Q: The target is a DUF4143 domain-containing protein from Shewanella, possibly just one domain of it, and the binder is a helical minibinder of 73 residues.

Target sequence: MDKWSFLATVLEDDGRISEAIATGAAWEIWMQVELMIACRRLGWSVARELPYPAPLERKRLDMMFSDGREKVALELKVESAQTSGDALMAKVEDDRHKLALYPQSPGLSRWLLVLGYSWPVRCAMEDLERQQPERVILRIRGGIAAMLWEI

Starting binder: MSEIYEKYSQLSEKDQKIVREEIDEYLEEKEESGDIKKVRRILLKRAAQQLKDNKAPNPKLAMKVIRLVFSAL

Which part of the target is the site?

A: It comprises the target's loop from Tyr52 to Lys59 and a stretch from Leu101, in a helix, to Gln104, in the following loop. Every structure and every effect on binding described here comes from computation rather than experiment.

Q: The baseline is the best design so far, initially the starting binder. In the first trial, would E28D outcompete it for the target?

A: Plausibly not; they look evenly matched in the prediction. The edit shortens an acidic side chain in the binder's helix 2 and keeps its charge. Neither design has a reliable pose on the target, so there are no contacts to compare. The baseline stays.

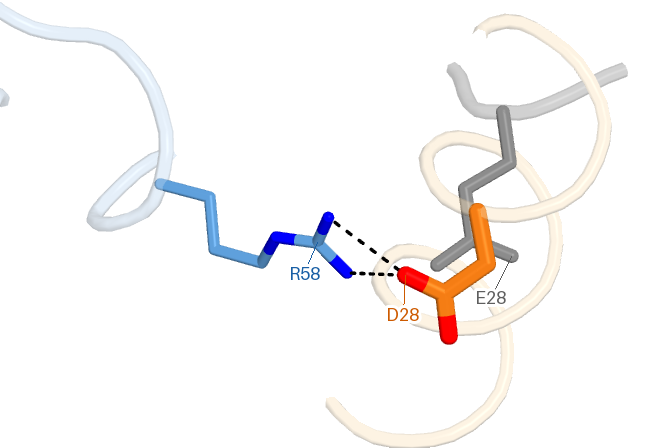
E28D near the target's Arg58, with the old side chain gray, the new one orange and target residues blue. Only one of the repeated predictions is pictured each time, with dashes for its possible hydrogen bonds; the discussion ignores those that don't recur across predictions.

Q: In what direction, if any, would Y8F+R20Y move binding?

A: Downward, by prediction. The binder loses the hydroxyl of Tyr8 in helix 1 and trades positive Arg20 in helix 2 for an aromatic ring. Its placement remains uncertain, so contacts cannot explain the decline.

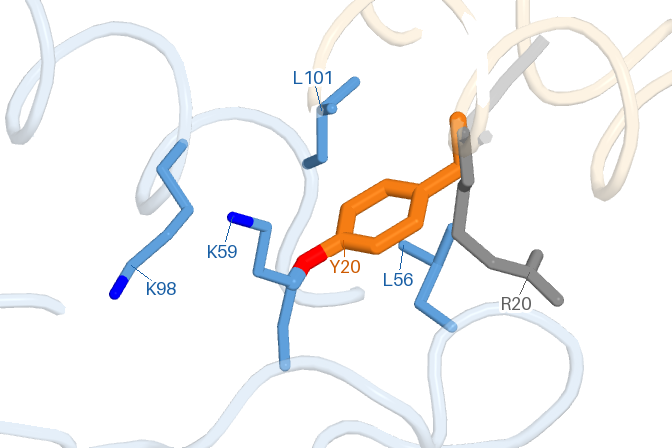
R20Y with the target's Leu56, Lys59, Lys98 and Leu101, the old binder laid onto the new pose.

Q: Is Y8Q+D24E a gain or a loss for binding?

A: Seemingly a loss, as modelled. A flexible amide replaces the ring at binder position 8, and the acid at 24, in helix 2, lengthens. With no dependable pose, neither edit can be singled out.

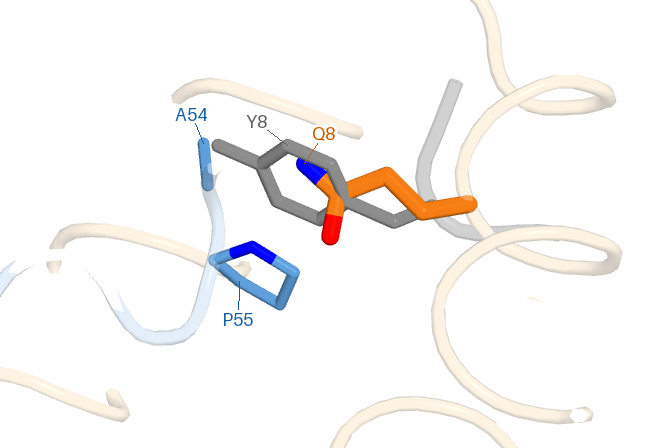
Y8Q beside the target's Ala54 and Pro55.

Q: Does Y8V+E28Q bind the target more tightly than the baseline?

A: No; predicted binding is weaker. The binder's Tyr8 becomes a small branched residue and Glu28 loses its charge. Again there is no settled interface from which to read a cause.

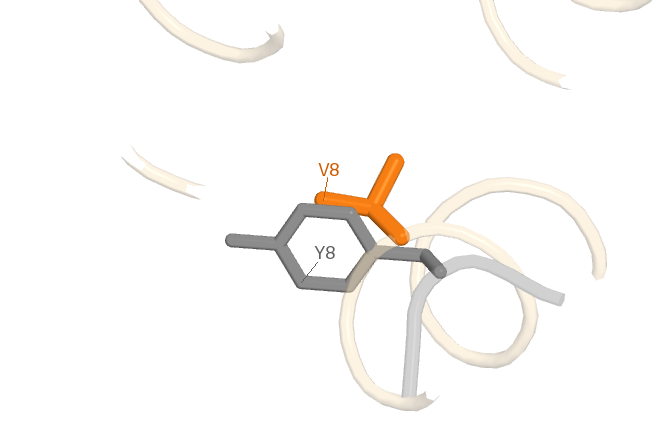
Y8V, the old binder laid onto the new pose, with no target residue close enough to draw.

Q: How does R20W+I23Y bind compared with the baseline?

A: It is predicted to bind more weakly. Both edits put bulky aromatics on the binder's helix 2. Such rings can bury much surface, but no trustworthy pose emerges here, and the starting binder remains the baseline.

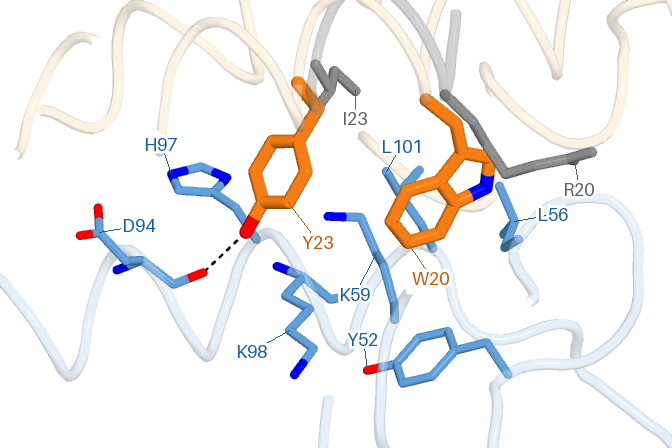
R20W+I23Y with the target's Tyr52, Leu56, Lys59, Asp94, His97, Lys98 and Leu101, the old binder laid onto the new pose.

Q: Would S2N outcompete the baseline?

A: Yes, the prediction is that it would, and a credible pose appears. The binder's Asn2, in helix 1, rests against the target's Gln104 and hydrogen-bonds to its backbone. Asparagine reaches farther than serine, which may let its amide anchor this end of the helix. S2N is carried forward.

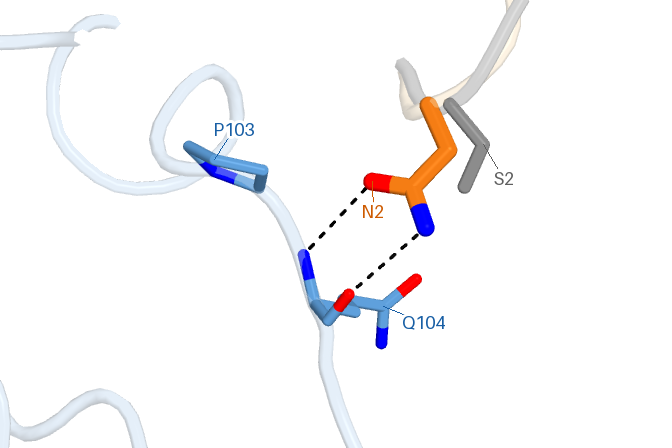
S2N beside the target's Pro103 and Gln104.

Q: Which way, if any, would M1S+D24N move binding?

A: Upward, as computed. The binder's Met1 lies against the target's Ala100 and Leu101, whereas Ser1 hydrogen-bonds to the target's Gln104. At binder position 24, neutral asparagine touches the target's Arg58 as aspartate does. This trial cannot divide the credit, and both edits join the baseline.

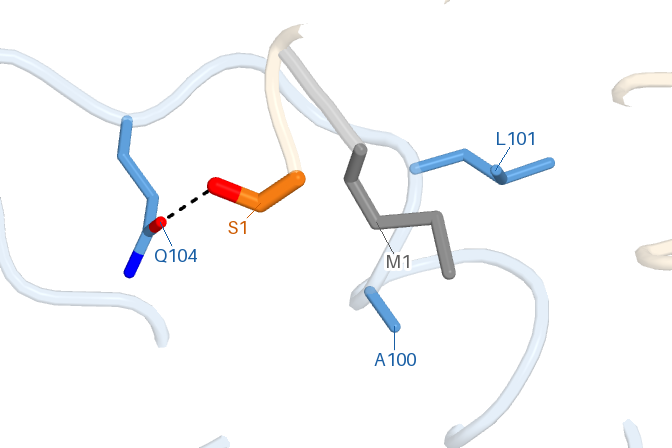
M1S with the target's Ala100, Leu101 and Gln104.

Q: Is N24D a gain or a loss, in your view?

A: Seemingly a loss in predicted binding. Restoring the binder's Asp24 keeps the contact with the target's Arg58 and even adds a salt bridge to it, so the contacts do not explain the result. Perhaps the bridge fails to repay the cost of drawing water away from the charges. The reversal does suggest that Asn24 contributes to the previous gain, and it stays.

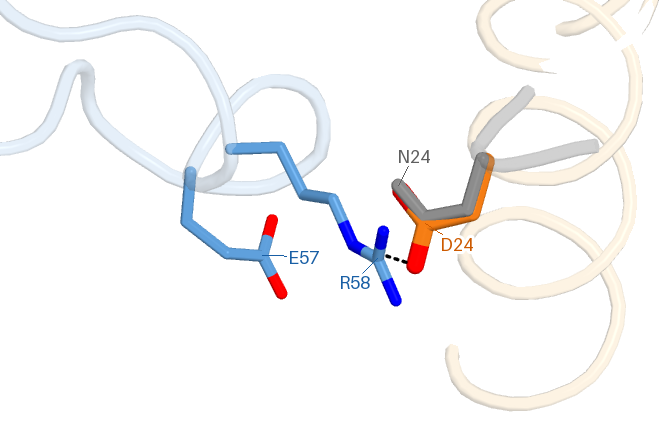
N24D near the target's Glu57 and Arg58.

Q: Does Y8I+E28D bind more tightly than the baseline?

A: No; modelled binding is far weaker. The binder's Tyr8 covers the target's Ala54 and Pro55, while Ile8 reaches only Pro55. Binder position 28 keeps its salt bridge to the target's Arg58. The missing ring is the likelier cause, though the edits are not separated here.

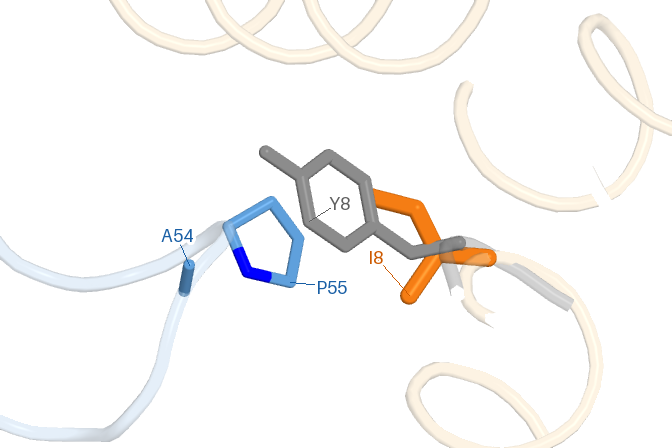
Y8I beside the target's Ala54 and Pro55.

Q: Describe how Y5V+E28R binds compared with the baseline.

A: It is predicted to bind far more weakly, and its pose becomes uncertain. In the baseline, the binder's Tyr5 in helix 1 nestles among the target's Pro53, Ala54, Pro55 and Pro103 and hydrogen-bonds to the backbone of Leu101. Valine has neither that reach nor a hydroxyl. E28R also puts a positive charge where the binder has been pairing with the target's Arg58. Either edit could be costly.

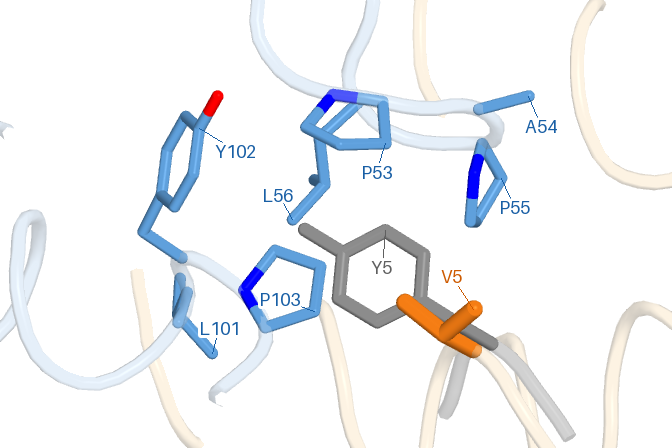
Y5V with the target's Pro53, Ala54, Pro55, Leu56, Leu101, Tyr102 and Pro103.

Q: Would N2S+L27A outcompete the baseline?

A: No, it is expected to lose by a wide margin. Binder residue 2 gives up the target's Pro103 and Gln104, including the backbone hydrogen bond, and touches Leu101 instead. In helix 2, the binder's Leu27 meets the target's Lys59, while Ala27 meets Arg58. The binder's Tyr5 also switches its hydrogen bond from the target's Leu101 backbone to that of Pro53. The interface appears to shift, and its new contacts do not seem to compensate.

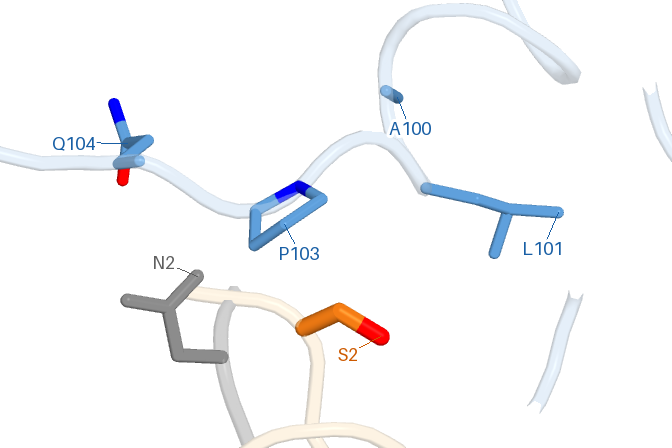
N2S with the target's Ala100, Leu101, Pro103 and Gln104.

Q: In what direction, if any, would I4M+Y8R move binding?

A: Steeply downward, by prediction. Locally little seems lost: in the binder's helix 1, Met4 keeps isoleucine's contact with the target's Pro55 and adds Leu56, while Arg8 still meets the target's Ala54 and Pro55. However, the binder's Tyr5 leaves those last two residues, and its Arg20 leaves Pro55. The longer, flexible side chains may unseat their neighbours.

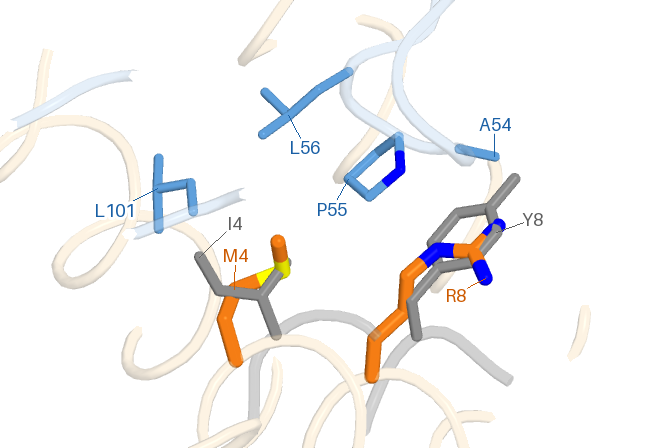
I4M+Y8R with the target's Ala54, Pro55, Leu56 and Leu101.

Q: Does I23R count as a gain or a loss?

A: Seemingly a large loss, as computed. The binder's Ile23 leans on the target's Pro55; Arg23 instead hydrogen-bonds to that proline's backbone and forms a salt bridge with the target's Glu57. Meanwhile the binder's Arg20 loses both those partners, and its Asn24 parts from the target's Arg58. The new arginine probably competes with the existing one, so its bonds largely replace interactions already there.

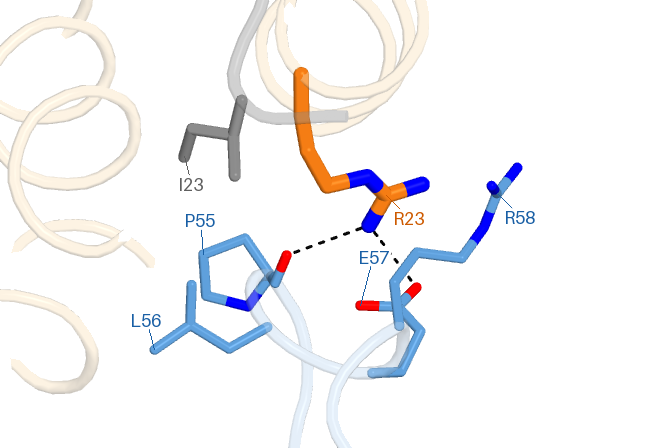
I23R with the target's Pro55, Leu56, Glu57 and Arg58.

Q: Does Y5I bind more tightly than the baseline?

A: No; predicted binding is far weaker, and the binder can no longer be placed reliably. This trial isolates its Tyr5. Isoleucine is hydrophobic too, so the position probably needs something more specific: a flat ring against the target's prolines, a hydroxyl for the target's Leu101 backbone, or both.

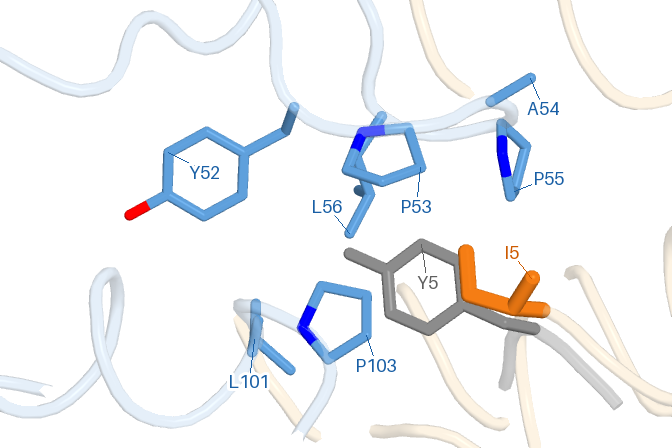
Y5I with the target's Tyr52, Pro53, Ala54, Pro55, Leu56, Leu101 and Pro103.

Q: How does N24E bind relative to the baseline?

A: More weakly, as modelled. The binder's Glu24 keeps touching the target's Arg58 and adds a salt bridge, just as aspartate does. Both acids trail asparagine, which suggests that charge rather than length is the drawback. The contacts alone do not show why.

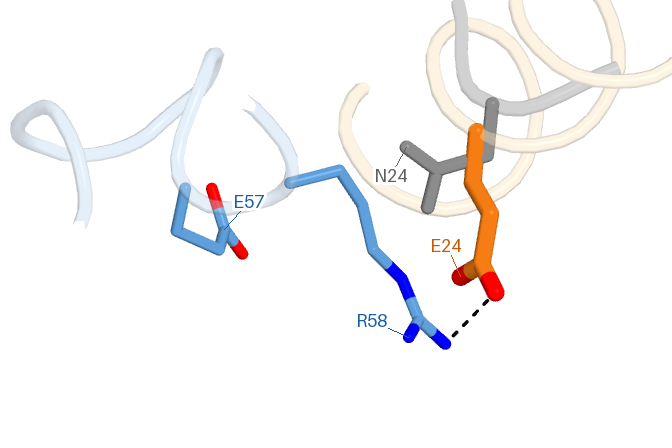
N24E near the target's Glu57 and Arg58.

Q: Would E28D+V69A outcompete the baseline?

A: Yes, plausibly it would, going by the prediction, and both edits are carried forward. The binder's Asp28 retains the salt bridge to the target's Arg58. In helix 4, the binder's Val69 presses on the target's Leu56, which Ala69 only grazes. The binder's Tyr5 and Ile23 now reach that leucine, and its Leu27 reaches Arg58. Its Ala72 and Leu73 leave the target's Leu101, and Leu73 also leaves Lys59.

The shorter side chains may let helices 1 and 2 settle closer around the target loop. E28D alone makes no clear difference in the first trial, but that binder lacks a reliable pose, so the credit here belongs to the pair.

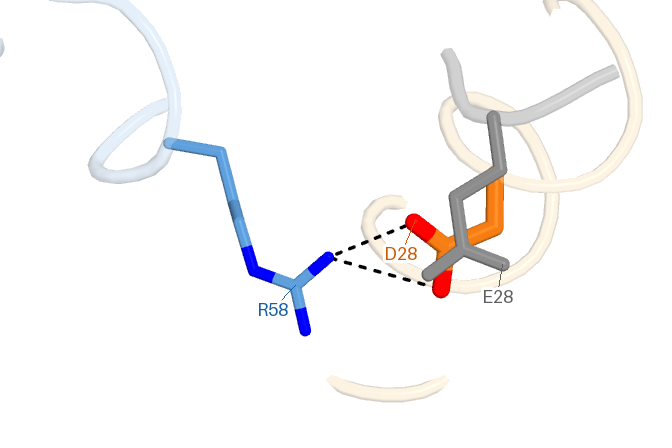
E28D beside the target's Arg58.

Q: Which way, if any, would N2T move binding?

A: Downward, in the prediction. The binder's Asn2 lies against the target's Pro103 and Gln104 and bonds to the latter's backbone, while Thr2 merely brushes Gln104. The binder's Leu27 also loses the target's Arg58. Like serine, threonine is polar but apparently too short to stand in for the amide.

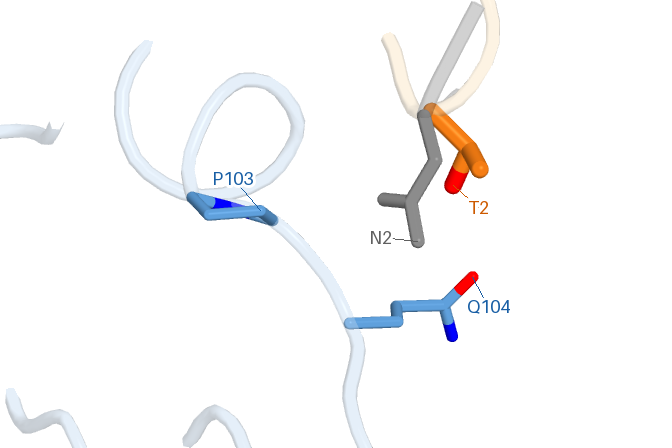
N2T beside the target's Pro103 and Gln104.

Q: Is I23L+L27D a gain or a loss?

A: Seemingly a heavy loss in computed binding, with no dependable pose left. In the baseline, the binder's Ile23 sits against the target's Pro55 and Leu56, and its Leu27 against Arg58. One edit changes the branching and the other turns a nonpolar contact into a charge. Either might spoil the fit.

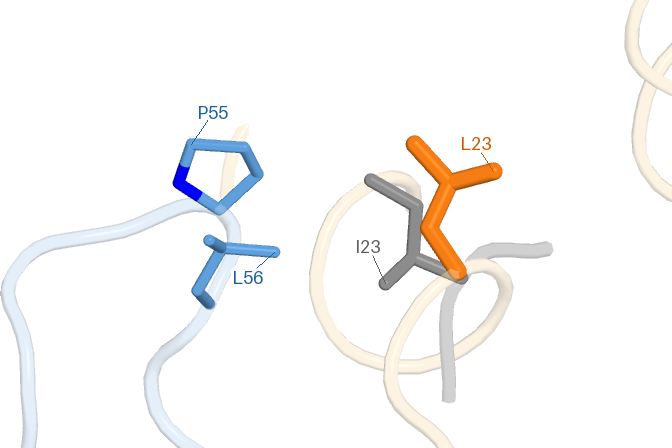
I23L with the target's Pro55 and Leu56, the variant laid onto the earlier design's pose.

Q: Does R20F+A69K bind more tightly than the baseline?

A: No; binding is predicted to be far weaker, and the placement is again uncertain. The binder's Arg20 touches the target's Pro55 and forms a salt bridge with Glu57, which phenylalanine cannot make. The binder's Lys69 would put a long, charged side chain near the target's nonpolar Leu56. Both are plausible causes, and neither edit is kept.

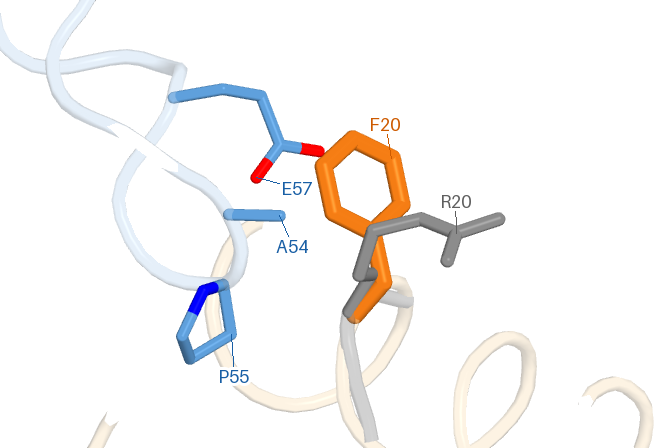
R20F with the target's Ala54, Pro55 and Glu57, the variant laid onto the earlier design's pose.

Q: Which design is best overall?

A: The one carrying M1S+S2N+D24N+E28D+V69A. It is predicted to bind far better than the starting binder, and its interface is modelled with confidence.

Final binder: SNEIYEKYSQLSEKDQKIVREEINEYLDEKEESGDIKKVRRILLKRAAQQLKDNKAPNPKLAMKVIRLAFSAL

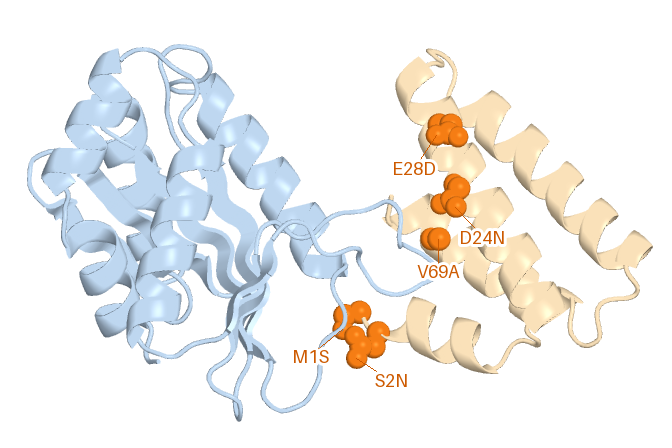
The whole final complex, with the target pale blue, the binder pale orange and side chains that differ from the start as orange spheres.

Q: What does this target want from a binder?

A: The predictions favor aromatic rings on helix 1 against the target's prolines. The binder's Tyr5 is the clearest case, spanning the target's Pro53 to Leu56 as well as Leu101 and Pro103, with a hydrogen bond to the Leu101 backbone. The binder's Tyr8 and Ile4 add cover around the target's Pro55. At the binder's N-terminus, they favor the amide of Asn2 for the target's Gln104 backbone, with Ser1 also bonding to that glutamine.

On helix 2, the favored binder pairs Arg20 with the target's Glu57 and an acid at 28 with the target's Arg58. Between them it keeps nonpolar Ile23 and Leu27 and neutral Asn24 against the loop. On helix 4, small Ala69 is favored together with Asp28. The evidence for binder positions 2, 5, 23 and 24 includes single edits, while the rest leans on pairs and is less certain.

In the binder, the predictions argue against aliphatic replacements for Tyr5, short hydroxyl side chains at 2, arginine at 23 and acids at 24. More tentatively, they disfavor removing the ring at 8, reversing the charge at 28, or adding charge at 27 or 69. An extra salt bridge is not enough to raise predicted binding here; the favored designs keep their rings and hydrogen bonds seated across both parts of the site.